# Side-chain substitutions in a minibinder against a DUF3097 protein

Target, a DUF3097 domain-containing protein from Actinomycetes: MQNAPARVARASRIWVEGTHDAELVEKVWGHDLRVEGIVVEPLHGVDDLAAAIRSFSPTPGRRLGILVDHLIEGTKEQRIVAEALAVPGAAGNVKIVGHPFIDIWQAVKPAKLGLKTWPAVPHGEDWKKGTLRRLGQPHATQEDVANAWKRILSRVDSYTDLDPALLGPVESLIDFLTEPGS

Starting binder, 94 residues: SREKELLRNRRLYIYAYEFLKDEGFGEEFIKLLEKYTGIEVDVEEIDNNVLSEEIFEHDFDEFSKIVVEELKKNPKYKELLEKYLEFLKLFEPN

The site is mostly helical. Target Y159, P164, L167 and G168 offer a largely nonpolar surface, with V35 as another greasy spot, while D32, E171, D175 and K109 supply charge. The binder lays helix 1 across the site and adds F87, L90 and F91 from helix 6, along with N49 from a loop.

Every structure and every effect on binding here is computed, not measured. Each design is made from, and compared with, the best one so far, which I call the reference.

## Design 1: L7->H

Introduced into this binder, L7->H is a large predicted improvement. Histidine rests against target V35, as leucine does. Nearby in helix 1, binder K4 gains a hydrogen bond to the backbone of target D175, and binder E3 eases off V35. The helix may be settling differently, though the contacts hardly explain so large a gain. H7 is carried forward.

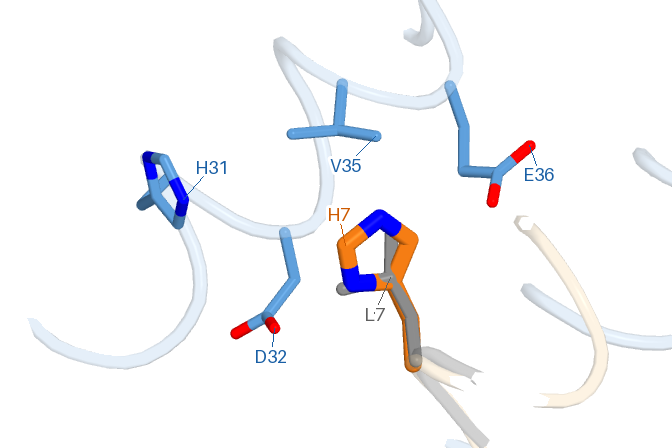
Binder L7->H near target H31, D32, V35 and E36, with the old side chain gray, the new one orange and target residues blue. Here and below, any dashes link polar atoms that lie close in one sampled model; only those that persist from model to model count as bonds in the text.

## Design 2: Y15->Q

Computationally, the binder carrying Y15->Q compares very unfavorably with the reference. This helix 1 tyrosine lies against target Y159, L167 and E171 and hydrogen-bonds to W29 and E171. With glutamine, the binder cannot be placed reliably. An amide can hydrogen-bond too, but presumably lacks the reach and broad surface of the ring.

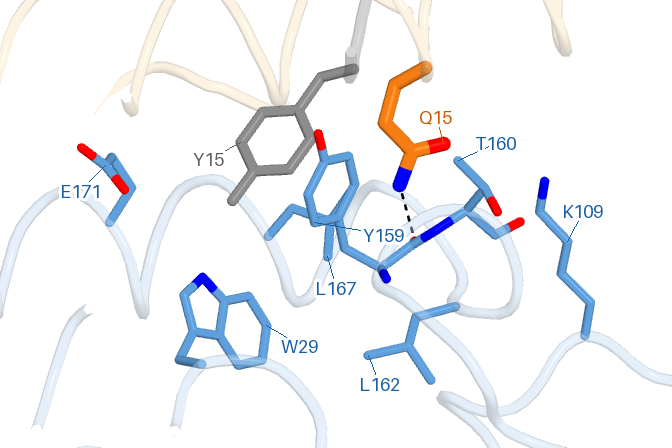
Binder Y15->Q among target W29, Y159, L167 and E171.

## Design 3: K4->N

The K4->N design looks like a big step backward in the prediction. Near the start of helix 1, lysine leans on target D175 and T178 and hydrogen-bonds to them. Asparagine manages only a bond to the T178 backbone, while binder R8 settles against D175. The lost packing may matter in this particular background.

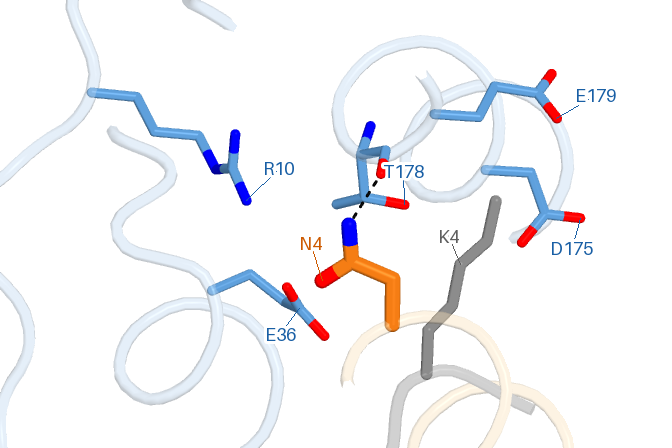
Binder K4->N beside target E36, D175 and T178.

## Design 4: F91->I

The F91->I substitution sharply reduces predicted affinity. From helix 6, phenylalanine spans target L167, G168 and E171, whereas isoleucine reaches only L167. Binder R8 also loses its salt bridge to target D175, and new contacts from binder K4, R11 and L90 do not compensate. A flat ring probably covers the surface over a glycine better than a branched chain can.

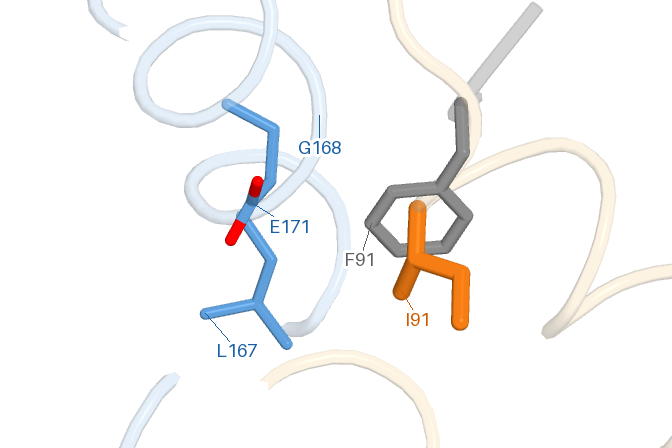
Binder F91->I beside target L167, G168 and E171.

## Design 5: E3->R, H7->F and R8->H

Swap in E3->R, H7->F and R8->H and the binder is predicted to end up much weaker. In the reference, binder E3 grazes target V35, H7 rests on it, and R8 pairs with target D175. The variant has no dependable pose. Losing that salt bridge is a plausible cause, but these helix 1 changes cannot be separated.

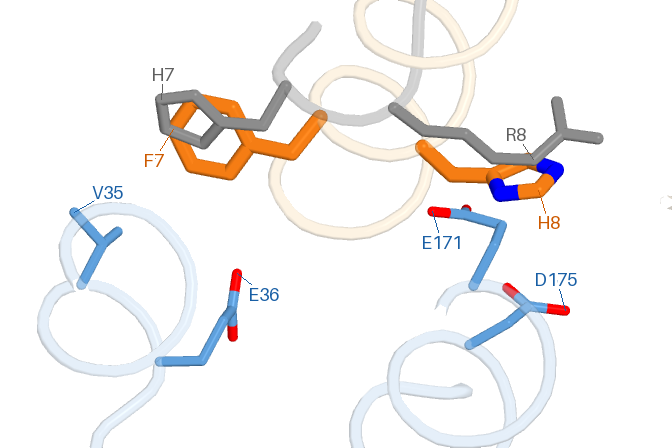
Binder R8->H and H7->F with target V35, E36, E171 and D175.

## Design 6: R8->M

On its own, R8->M is a major setback for modelled binding. Methionine keeps much of arginine's length but has no charge to offer target D175, and the binder's placement becomes uncertain. I infer that the charged tip is what counts here.

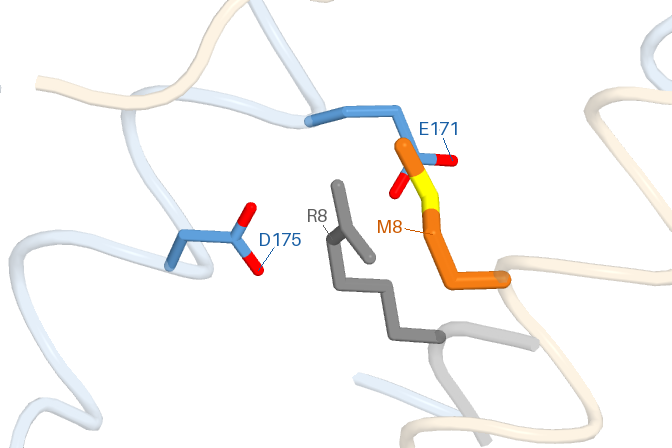
Binder R8->M near target E171 and D175.

## Design 7: F87->I

In the calculation, the binder carrying F87->I fares far worse than the reference. The helix 6 phenylalanine sits on target P164, and with isoleucine no convincing complex emerges. Aromatic faces stack well against proline rings, which may be why hydrophobicity alone falls short.

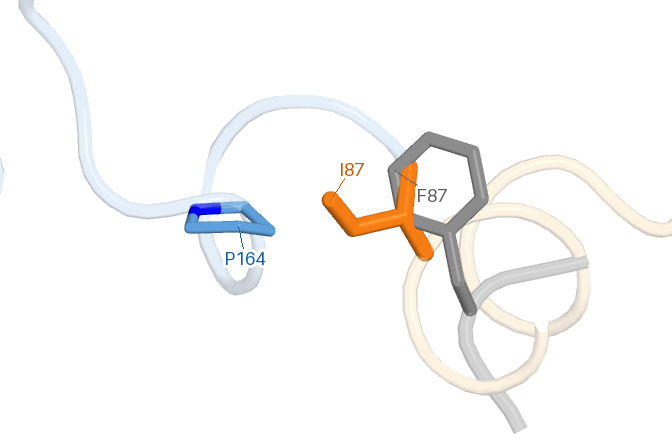
Binder F87->I next to target P164.

## Design 8: R8->S, R11->E and F91->Y

Frankly, the design with R8->S, R11->E and F91->Y looks like a large computed loss. Binder R8 ordinarily bridges to target D175, R11 to target D32 and E171, and F91 covers the patch around target G168. The new contacts cannot be read with confidence. Glutamate among acids should be repelled, though any of these substitutions could contribute.

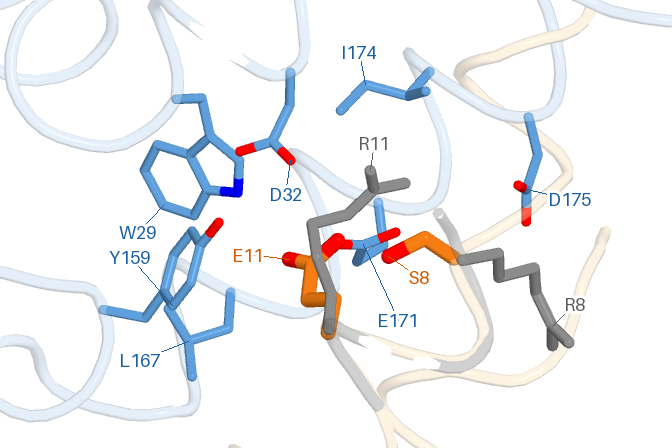
Binder R11->E and R8->S, laid onto the earlier pose, near target D32, E171 and D175.

## Design 9: K4->L, R11->K and N94->D

Together, K4->L, R11->K and N94->D greatly lower the expected affinity. In the reference, binder K4 hydrogen-bonds to target D175 and T178, R11 links target D32 and E171, and the terminal N94 just brushes target K95. The variant finds no trustworthy pose, so keeping a positive charge at position 11 is not enough in this combination.

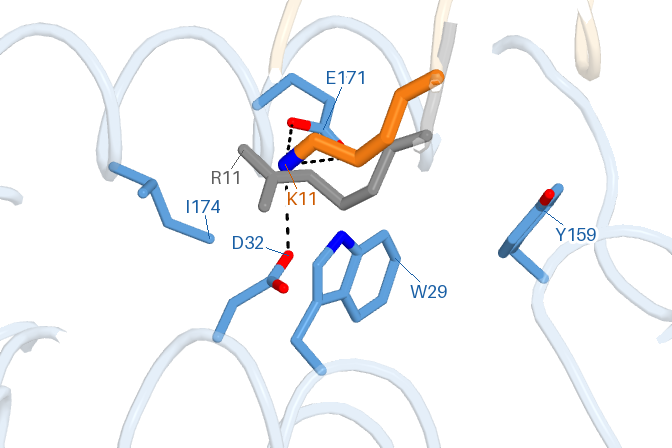
Binder R11->K among target D32, Y159 and E171.

## Design 10: R11->G

Introduced alone, R11->G is a severe predicted setback. Besides forming salt bridges with target D32 and E171, this helix 1 arginine lies against target Y159. Glycine has no side chain for either job and may also loosen the helix. The binding geometry is left unresolved.

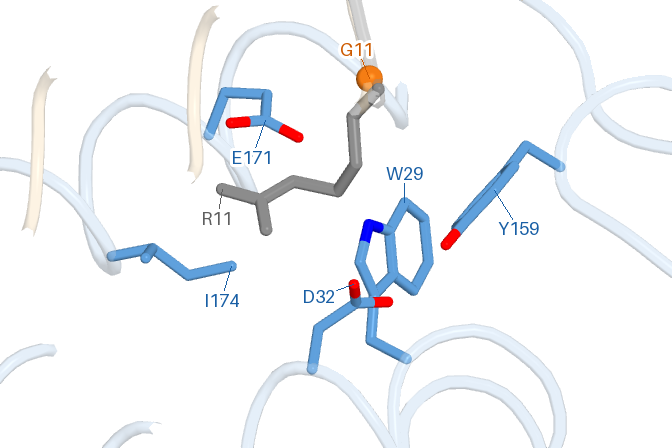
Binder R11->G, overlaid on the earlier pose, with target D32, Y159 and E171.

## Design 11: R11->K, Y15->L and F91->K

Computationally, the binder carrying R11->K, Y15->L and F91->K binds far less well than the reference. The original side chains all converge on target E171, and the rings also cover target L167. With no reliable pose to inspect, I suspect the lost aromatic packing and hydrogen bonds, but cannot single out a substitution.

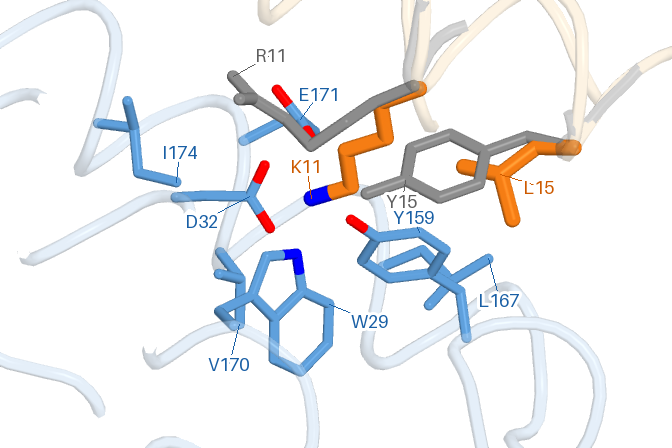
Binder R11->K and Y15->L, set onto the earlier pose, near target W29, D32, Y159, L167 and E171.

## Design 12: K4->Y, E53->D and V68->I

The design with K4->Y, E53->D and V68->I looks like a long step backward in predicted binding. Tyrosine gives up lysine's hold on target T178, lying against D32, E36 and I174 and hydrogen-bonding to D175. Binder S1 and E3 gain contacts too, but H7 leaves target V35 and R11 loses its packing against target D32 and E171.

Binder positions 53 and 68, in helices 4 and 5, make no lasting target contact before or after. The bulky ring may disturb its neighbors, although its effect is not isolated.

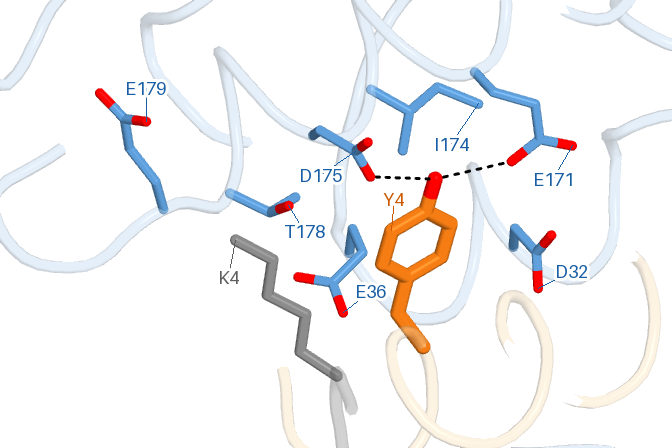
Binder K4->Y among target D32, E36, I174, D175 and T178.

## Design 13: R11->Y

Swap in R11->Y and the modelled binding becomes much weaker. Tyrosine might in principle pack against target Y159, but it cannot replace arginine's salt bridges to target D32 and E171, and no clear pose results. Taken with the glycine result, this suggests that bulk alone does not satisfy the position.

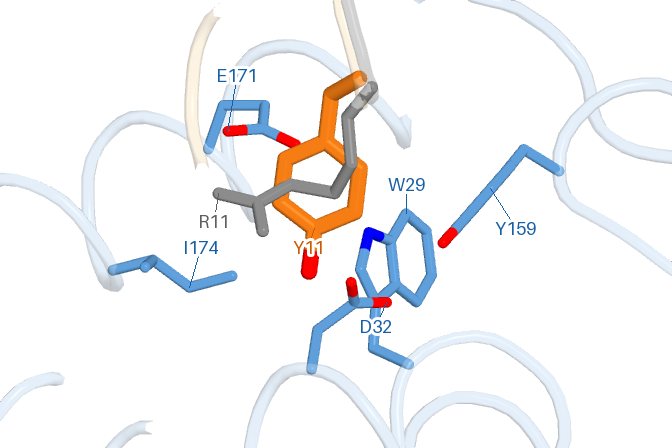
Binder R11->Y, laid onto the earlier pose, beside target D32, Y159 and E171.

## Design 14: E18->D

The E18->D substitution greatly enhances predicted affinity. On helix 1, glutamate simply rests against target T160, while aspartate keeps that contact and adds a salt bridge to target K109. Binder N49 gains a hydrogen bond to T160, and binder K4 loses its bond to the target D175 backbone. The shorter side chain seems to position the same charge better. D18 joins H7 in the reference.

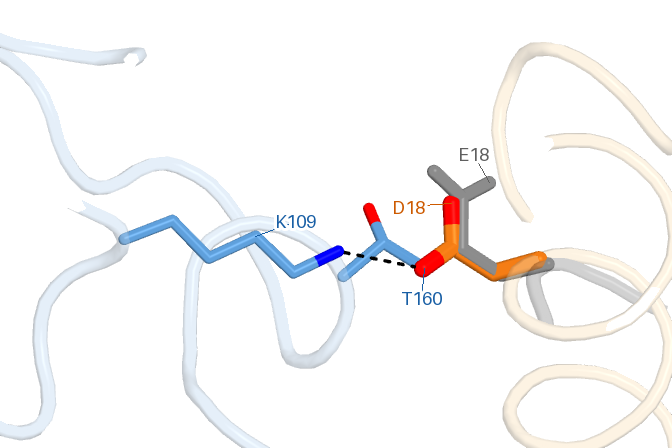
Binder E18->D beside target K109 and T160.

## Design 15: K4->G, H7->L and F60->P

Introduced together, K4->G, H7->L and F60->P are an improvement for predicted binding. Binder K4, by now resting on target E36 and T178, gives way to a glycine that only skims V35 and E36. Position 7 returns to leucine and stays on target V35, and position 60, in helix 5, has no persistent target contact either way.

Binder E3 gains packing against target V35, as does binder R8 against target D175, so helix 1 may sit more snugly. No single substitution can take the credit, and all are carried forward.

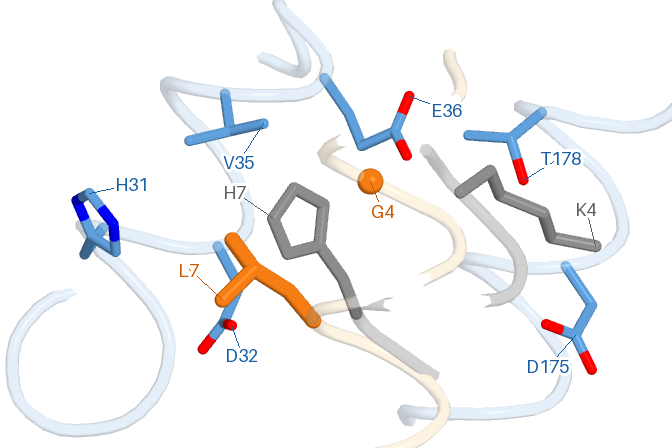
Binder K4->G and H7->L near target V35, E36, D175 and T178.

## Design 16: R8->H, R10->W and Y15->R

As computed, the binder carrying R8->H, R10->W and Y15->R compares very poorly with the reference. Binder R10 makes only glancing contact with target Y159, but R8 pairs with target D175 and Y15 bonds to target W29 and E171. The variant cannot be positioned with confidence. The earlier single substitutions make positions 8 and 15 the likelier causes.

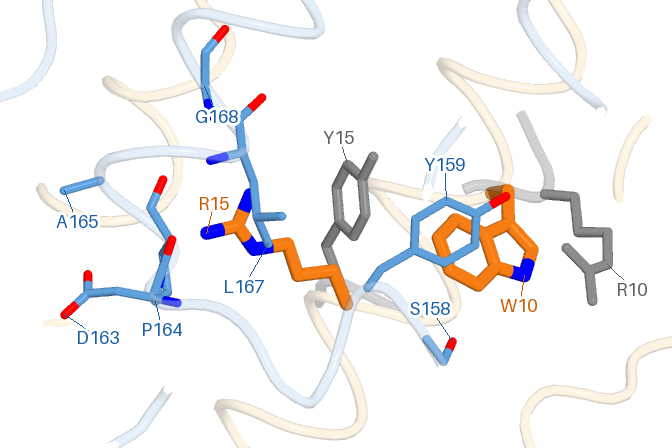
Binder Y15->R and R10->W, overlaid on the earlier pose, near target Y159, P164 and L167.

## Design 17: N49->E

Honestly, N49->E looks like a wash in the prediction. The loop asparagine hydrogen-bonds to target S158, and glutamate bonds to T160 as well. That brings no evident benefit, perhaps because such bonds compete with water. The reference keeps N49.

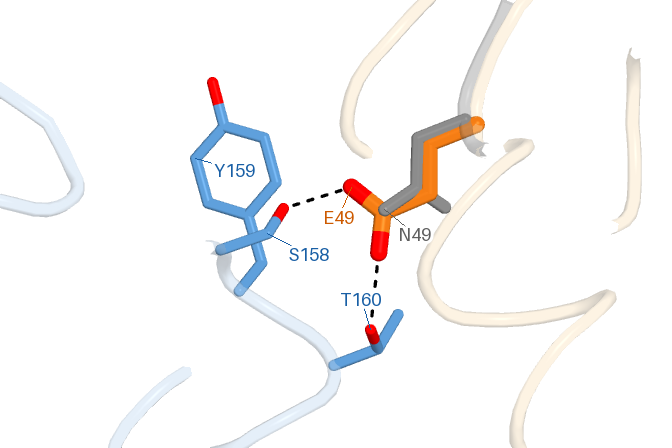
Binder N49->E beside target S158, Y159 and T160.

## Design 18: I14->V

The I14->V substitution strongly reduces modelled affinity. The helix 1 isoleucine presses against target Y159, and with valine the pose is no longer well defined. Only a methyl group is gone, which suggests a close fit, though the contacts do not explain the size of the loss.

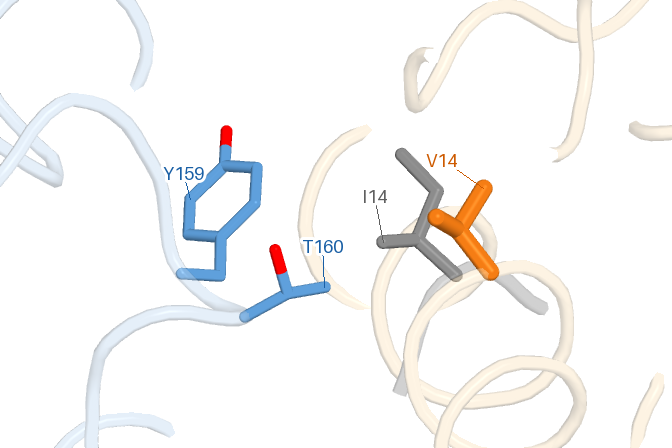
Binder I14->V, set onto the earlier pose, near target Y159 and T160.

## The best design: K4->G, E18->D and F60->P

Design 15 ranks highest, with a confidently modelled interface and far better predicted binding than the start. With position 7 back to leucine, it differs from the start by K4->G, E18->D and F60->P.

Its sequence: SREGELLRNRRLYIYAYDFLKDEGFGEEFIKLLEKYTGIEVDVEEIDNNVLSEEIFEHDPDEFSKIVVEELKKNPKYKELLEKYLEFLKLFEPN

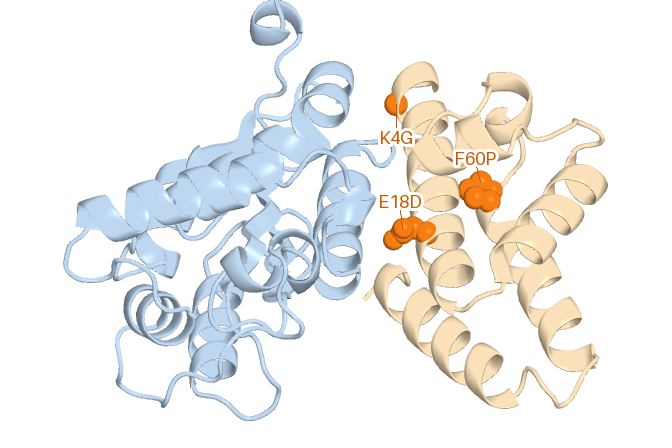
The final complex, with the target pale blue, the binder pale orange and the side chains that differ from the start as orange spheres.

## What this target wants from a binder

The predictions favor a helix 1 that matches the target's charges: arginine at binder position 11 for target D32 and E171, arginine at 8 for target D175, and aspartate at 18, alongside binder D22, for target K109. They also favor closely fitted packing, with isoleucine at 14 on target Y159 and tyrosine at 15, which adds hydrogen bonds to target W29 and E171. From helix 6 they prefer phenylalanines at 87 and 91, over target P164 and the patch around G168.

They disfavor removing those arginines, trading the rings for branched or polar side chains, and even trimming binder I14 to valine. Position 49 accepts asparagine or glutamate. The start of helix 1 seems to depend on context, since histidine and leucine at 7 each appear in an improved design. At position 4, asparagine fares badly, yet glycine belongs to the combination with the best predicted binding.